Side-chain preferences of a minibinder against ribosomal protein bS16

The surface covered by the binder comprised strands and loops rich in aromatic and aliphatic side chains, together with neighbouring helices bearing both acidic and basic groups. It belonged to the small ribosomal subunit protein bS16 from Planctomycetota, and the binder was a helical miniprotein of 66 residues. All structures and binding effects described here were computed, and none is an experimental finding.

Target sequence: MVRIRLQRQGRRNAPFYRLNAIDQRTRRDGRVIEALGWFNPLEKDAEKQLSLNGERIQYWLSVGAQPTETVRDMLGRAELLPAKMKEQWEADRKHARDVVEQKKAAAEAEAAAAAAGEGEKAQG

Starting binder sequence: SRILRLLRRYRRDPFASDRHLYRILRYLKRRGYRYRYIIFRRMIRFFRRMGMSPFEILRFLIHMAA

The predicted pose of the binder on its target:
């Protein structure tokens, strides 16, 4: 089983993140099969903060490697997800937005009802 | 940790926005978490530039704080 996962590395106060294809059959951490990129949040040049090996990422996805949820979001924004996975990723994001919008609408309706009650009281 | 609980609470908030991200940065700064403040600030700026919503950014921060 191959996963695509961000692994935190570097020093305690200078973290560095590697994107790796990992064989998870034997351990929680898994064996790194291939380095697929990295993210350096401390890099001052924004053009050099993120490196993704798109060709190798797409290869591993094509053979059934499963990204973590965080990696899927990153790969979706970088337009590296295969069509089927991209479609599912977009559907999941739409569902999450709909849930948030439903909760927001309910909260706004509750606030509007309270304000309408206050307005009636002020006029009465 | 308290940082993780705050991040998870904000992720579930229907009004999650940039304001929540700035409150997290303010919390880190006020508590003296100097390195986490710098790292989180840079991550937030980078991910907003990539086009991520506050909700997506909170997910990354939870992942990276855990």
């Amino acid at each position: 089983m191959v996963r695509i996962r961000l692994q935190r590395q570097g020093r305690r106060n200078a973290p560095f993140y590697r994107l790796n294809a990992i064989d998870q059959r034997t351990r929680r951490d898994g064996r790194v099969i291939e380095a697929l990129g990295w993210f350096n949040p401390l890099e001052k040049d924004a053009e050099k903060q993120l490196s993704l090996n798109g060709e190798r990422i797409q290869y591993w996805l094509s053979v059934g490697a499963q990204p973590t949820e965080t990696v899927r979001d990153m790969l979706g924004r970088a337009e590296l997800l295969p069509a089927k996975m991209k479609e599912q990723w977009e559907a999941d994001r739409k569902h999450a937005r709909d849930v948030v919008e439903q909760k927001k609408a309910a909260a706004e309706a509750e606030a509007a009802a309270a304000a309408a009650g206050e307005g009636e009281k002020a006029q009465g | 940790s308290r940082i993780l609980r705050l991040l998870r609470r904000y992720r579930r908030d229907p009004f999650a926005s940039d304001r929540h991200l700035y409150r997290i940065l303010r919390y880190l700064k006020r508590r003296g978490y100097r390195y986490r403040y710098i790292i989180f600030r840079r991550m937030i700026r980078f991910f907003r530039r990539m086009g991520m919503s506050p909700f997506e950014i909170l997910r990354f921060l939870i992942h990276m704080a855990a």

In the starting model, binder helix 3 lay across target Y17, F39, P41 and L50, helix 4 ran along target E69 to R77, and an early loop reached target K103 and K104. Each variant was built on the best design so far, termed the reference, and compared with it. Mutations always refer to the binder.

There was reason to expect that R42L+G51D would make binding weaker. Binder R42 had rested against target P41 and L42 and hydrogen-bonded to the latter's backbone, while the backbone of loop residue G51 bonded to target R77. The variant could not be placed reliably. Leucine cannot donate a side-chain hydrogen bond and aspartate restricts a loop more than glycine, so either mutation may have been responsible.

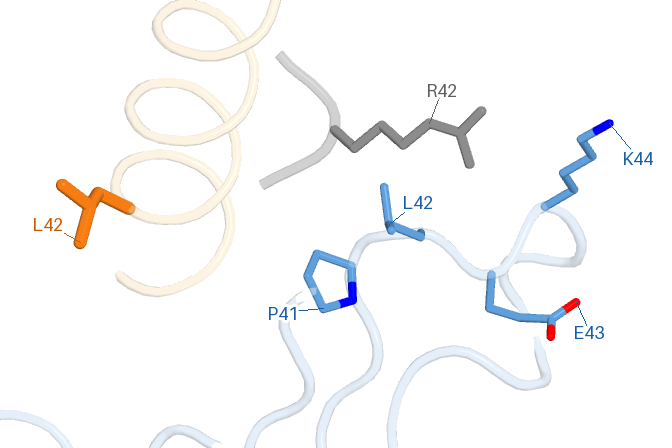
R42L near target P41, L42 and E43, with the variant laid onto the earlier pose (old side chain gray, new one orange, target residues blue). Each close-up shows one of several predicted models, with close polar atoms joined by dashes; the text counts only contacts that most of the models share.

In terms of predicted binding, F60H made the binder superior to the reference. The phenylalanine in helix 4 had lain against target T70, D73 and M74. Histidine gave up M74, which binder F46 now touched, but hydrogen-bonded to T70 and D73, plausibly suiting this partly polar site. The variant became the reference.

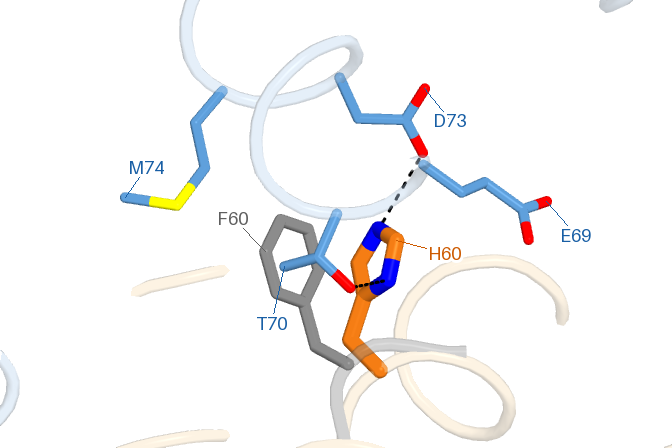
F60H beside target T70, D73 and M74.

Binding was evaluated for F46H, which hurt it greatly in the model. From helix 3, F46 had contacted target F39, Q49, L50 and M74, and without it no dependable pose emerged. A smaller, polar ring was probably a poor match for this largely hydrophobic patch.

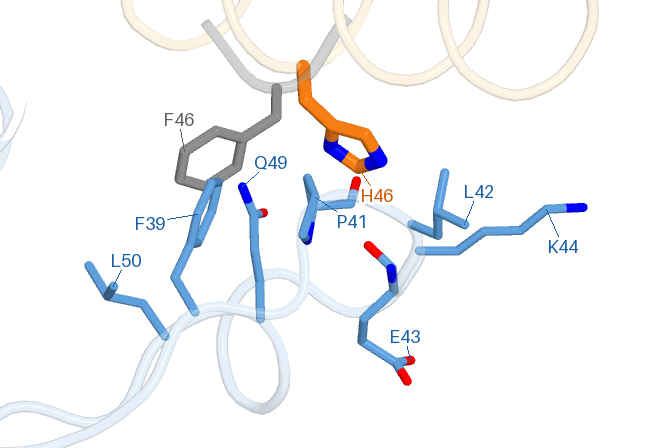
F46H with target F39, Q49 and L50.

I39E+F46E+R49E was predicted to weaken binding severely. These helix 3 residues had touched the target at N13 and P15, the F39 patch, and A46, respectively. The variant's position was uncertain, and although burying a carboxylate at binder position 46 seemed costly, the three effects could not be separated.

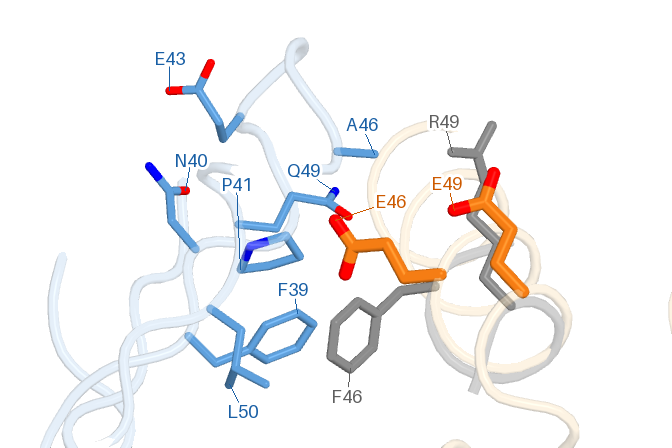
F46E and R49E near target F39, A46 and L50, with the variant laid onto the earlier pose.

If M50D+M64G were made, binding would probably be badly compromised. Binder M50 had contacted target M74 and R77, while M64 in helix 4 nestled among target L6, Y17, F39 and T70. No convincing complex was obtained. Both mutations removed a flexible hydrophobic side chain, and glycine also tends to destabilize helices.

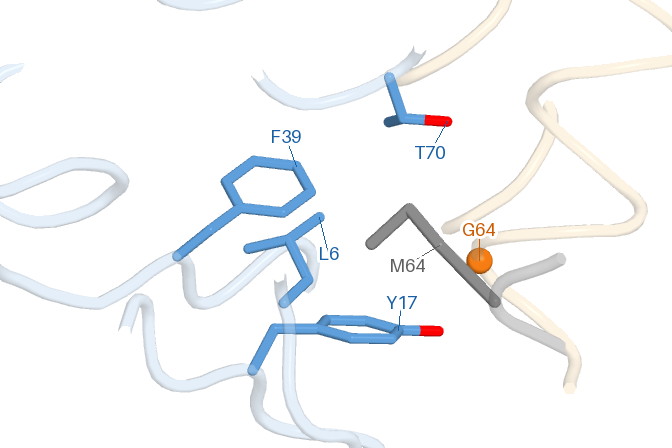
M64G among target L6, Y17, F39 and T70.

There were grounds to expect that Y35K+M52L+H60I would make binding much weaker. Binder Y35 had touched target N13, M52 had touched target D73, and H60 had hydrogen-bonded to target T70 and D73. Isoleucine cannot form those bonds, but with no trustworthy pose the cause remained open.

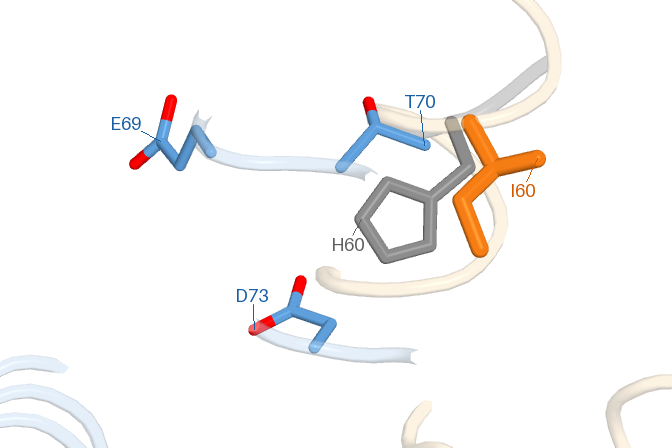
H60I beside target E69, T70 and D73.

For binding the target, M52F+F55R presumably made the binder superior to the reference. In the loop before helix 4, the new phenylalanine kept the methionine's contact with target D73 and added R77, whose flat guanidinium group can pair well with a ring. Binder R55 touched target V100 as F55 had, while binder E56 lost both its salt bridge to target R77 and its unfavorable proximity to D73. Neither mutation was tested alone, and both entered the reference.

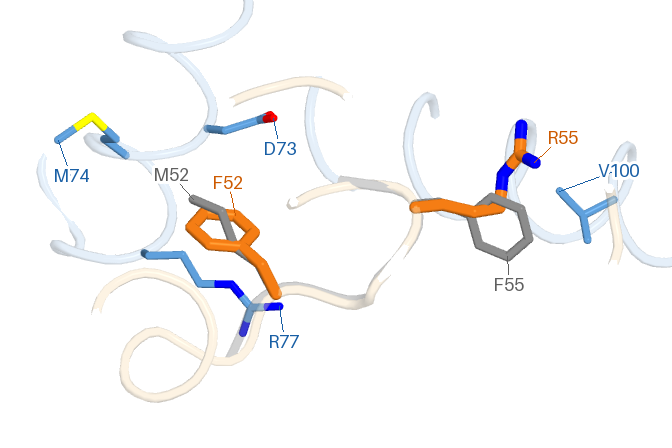
M52F and F55R with target D73, R77 and V100.

Binding was modelled for F15H+E56D, which harmed it substantially. Histidine in the binder's early loop still touched target K104. In helix 4, however, the shorter aspartate lost the glutamate's salt bridge to target R93 and lay near the like-charged D73. This exchange offered a likely explanation, although the histidine may have contributed.

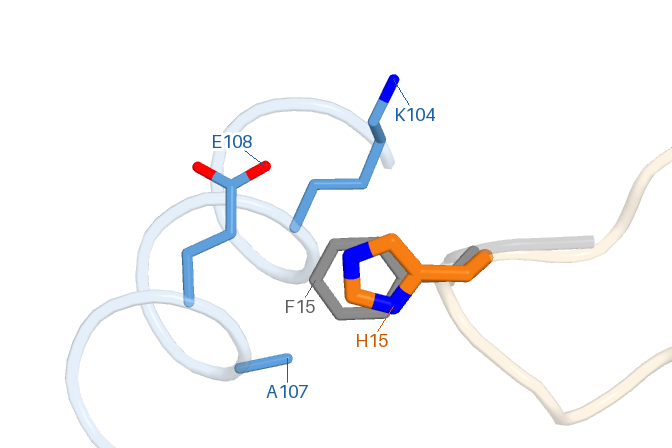
F15H near target K104, A107 and E108.

P14H+F46Y+E56Q was predicted to weaken binding sharply, and left the pose unresolved. Binder P14 had contacted target K103, F46 had covered target F39 and L50, and E56 had paired with target R93. The variant altered a rigid loop residue, added a hydroxyl to a hydrophobic contact and removed a charge, any of which could have mattered.

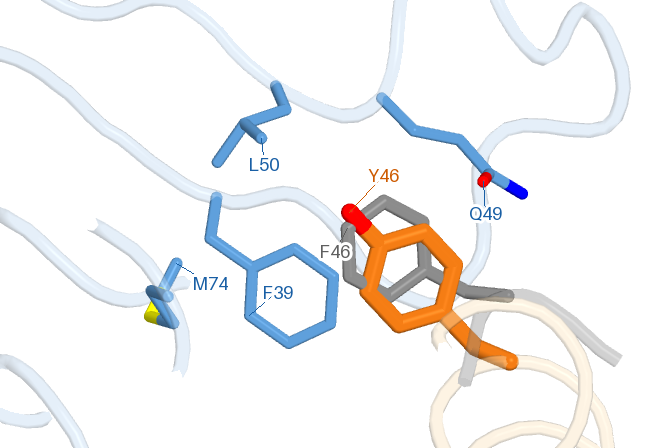
F46Y with target F39, Q49, L50 and M74.

If H63R were made, binding would probably be about unchanged. The histidine in helix 4 had only grazed target E69 and T70, whereas arginine formed a salt bridge with E69. Binder M50 meanwhile lost a backbone hydrogen bond to target R77, perhaps offsetting the gain. The reference was retained.

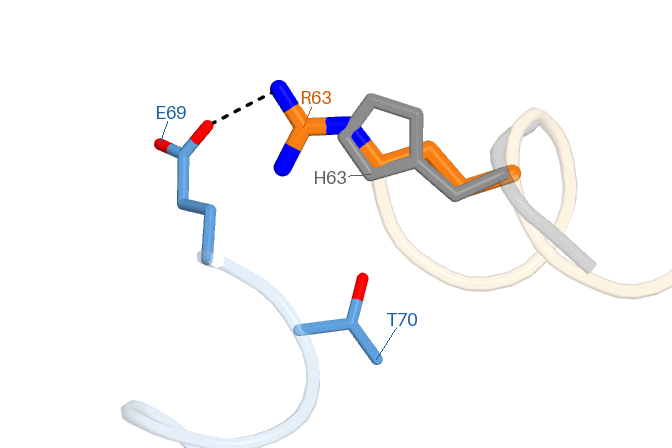
H63R beside target E69 and T70.

There was reason to expect that E56Q+A66S would make binding far weaker. No reliable arrangement was found for this variant. The binder's terminal A66 had merely brushed target R8, so suspicion fell mainly on the neutral glutamine, which could not preserve the salt bridge to target R93.

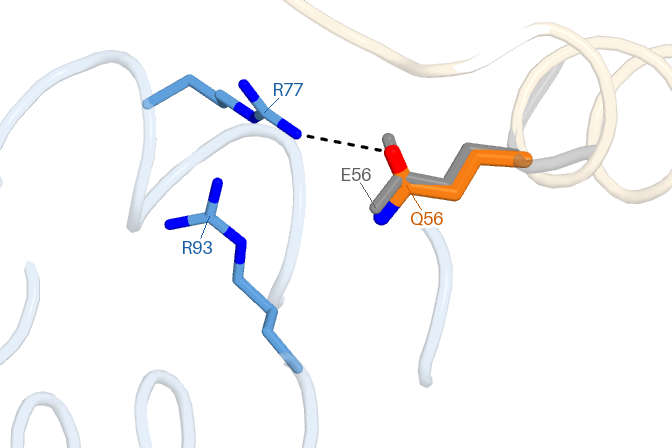
E56Q near target R77 and R93.

In computed binding, Y35S+F46H+E56L left the binder markedly inferior to the reference, with no well-defined pose. It replaced the ring touching target N13, the phenylalanine on target F39 and the acid paired with target R93. F46H had already been damaging alone, so little could be learned about the other mutations.

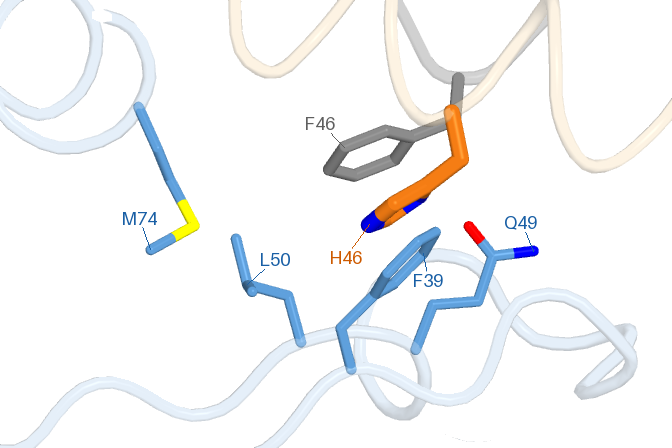
F46H with target F39, Q49, L50 and M74.

Binding was assessed for F15L+R55I, which hurt it in the prediction. Leucine still touched target K104 and isoleucine still touched target V100, so the contacts did not explain the decline.

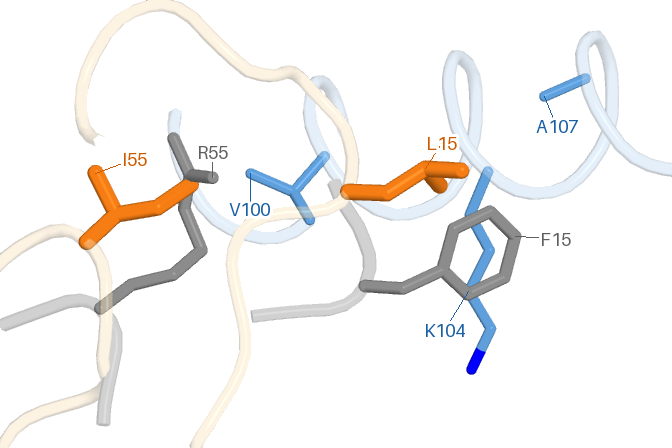
F15L and R55I near target V100, K104 and A107.

I39M+M43F+H60S was expected to weaken binding. In helix 3, methionine kept target P15 but lost N13, and F43 retained the contacts of M43 with target Y17, F39 and P41. Serine scarcely reached target T70, giving up the histidine's hydrogen bond there and its contact with D73. These losses apparently outweighed new contacts elsewhere, including binder F47 with target M74.

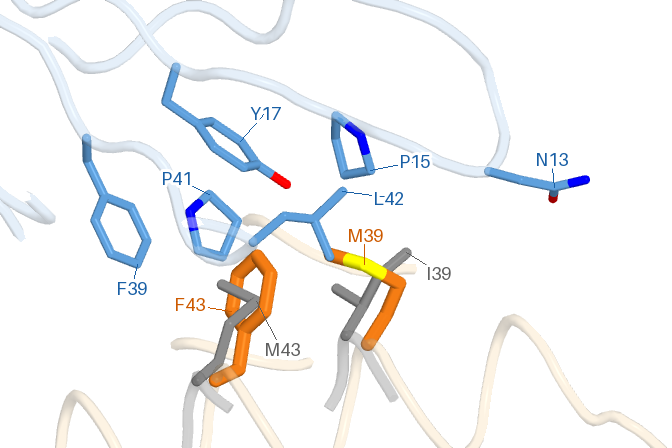
M43F and I39M with target N13, P15, Y17, F39 and P41.

If H63R+M64A were made, binding would probably be severely compromised. The model could not settle on a pose. Because H63R alone had been neutral, the alanine was the likely cause, being too short to fill the space that methionine had occupied among target L6, Y17, F39 and T70.

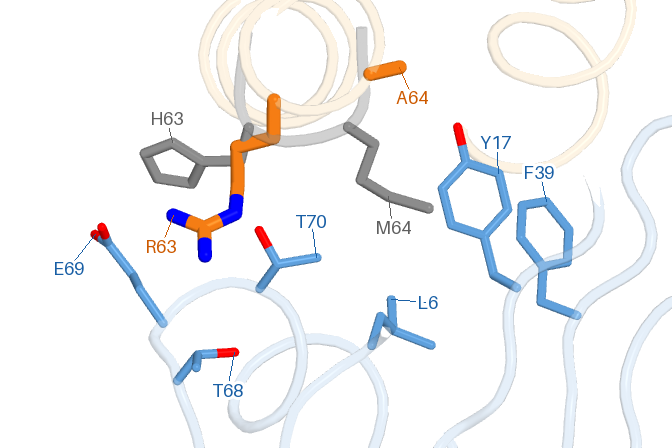
M64A and H63R near target Y17, F39 and E69, with the variant laid onto the earlier pose.

There was reason to expect that R42K would make binding neither stronger nor weaker. Lysine still lay against target P41 and L42 but lacked the hydrogen bond to the target backbone, suggesting that this bond was dispensable when a long basic side chain remained. The reference kept arginine.

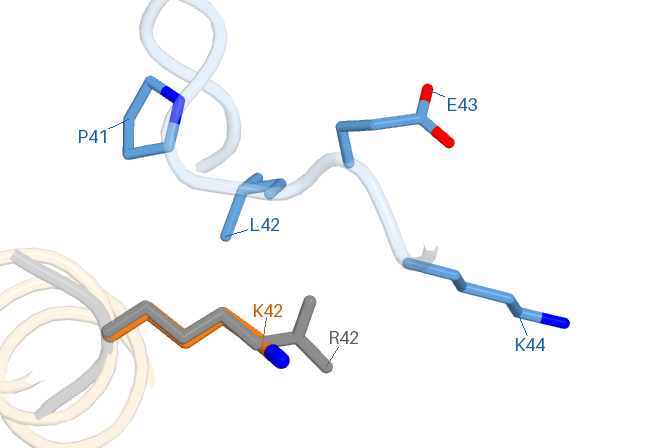
R42K beside target P41, L42 and E43.

With respect to binding, F15V presumably made the binder inferior to the reference. Valine preserved the contact with target K104, so no lost partner accounted for the result. Together with the leucine and histidine variants, it suggested that a large hydrophobic ring best covered the lysine's aliphatic stem.

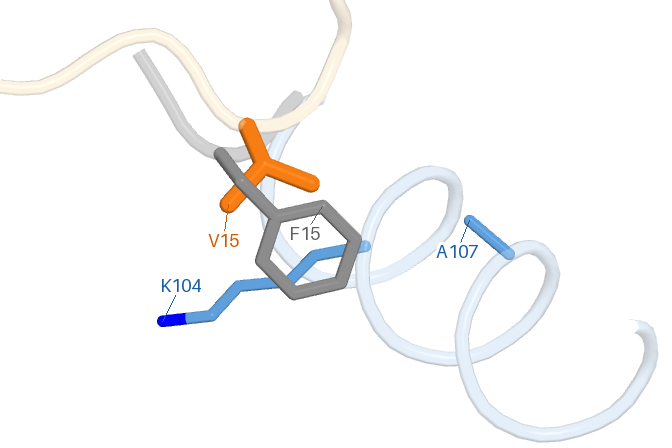
F15V near target K104 and A107.

Binding was evaluated for R11E+H60F+H63R, which helped it greatly in the model. Position 11 in helix 1 had no persistent target contact before or after. The restored F60 traded a hydrogen bond to target T70 for contact with M74, and binder F47 gained target F39 and M74, suggesting a more continuous hydrophobic surface. Binder R63 formed a salt bridge with target E69 as binder R59 lost its own, and binder R36 came near the like-charged target R12. Since H63R alone had been neutral and histidine had earlier outperformed F60, the gain may have depended on the combination or on R11E, which reduced the binder's considerable positive charge. All three were adopted.

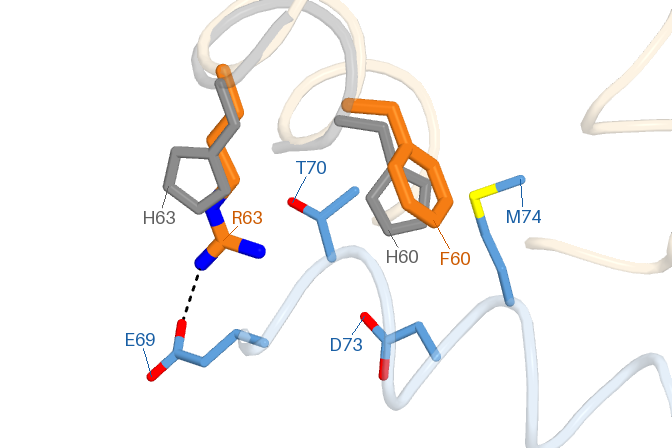
H60F and H63R beside target E69, T70, D73 and M74.

This variant was the best overall, with a confidently modelled interface and far better predicted binding than the start. It differed from the starting binder by R11E+M52F+F55R+H63R.

Final binder sequence: SRILRLLRRYERDPFASDRHLYRILRYLKRRGYRYRYIIFRRMIRFFRRMGFSPREILRFLIRMAA

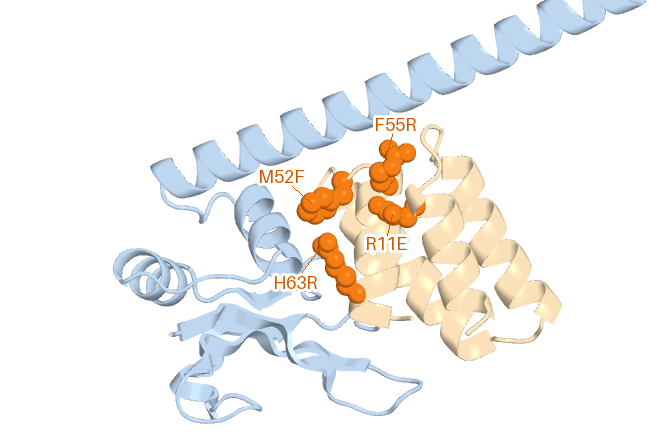
The whole final complex, with the target pale blue, the binder pale orange and side chains that differ from the start as orange spheres.

Overall, the predictions favored hydrophobic coverage of target F39 and its neighbours, supplied by phenylalanine at binder position 46 and methionine at 64, alongside M43 and F47. They also favored phenylalanine at 15 against target K104, glutamate at 56 paired with target R93, and arginine or lysine at 42 along target P41 and L42. Position 60 accommodated histidine or phenylalanine against target T70 and D73, depending on context. F52 against target R77, R55 beside target V100, R63 paired with target E69, and E11 were beneficial only as parts of combinations. The predictions argued against polar or charged groups at 46, truncation at 64 and smaller side chains at 15 and, less directly because other mutations accompanied them, against shortening or neutralizing the acid at 56.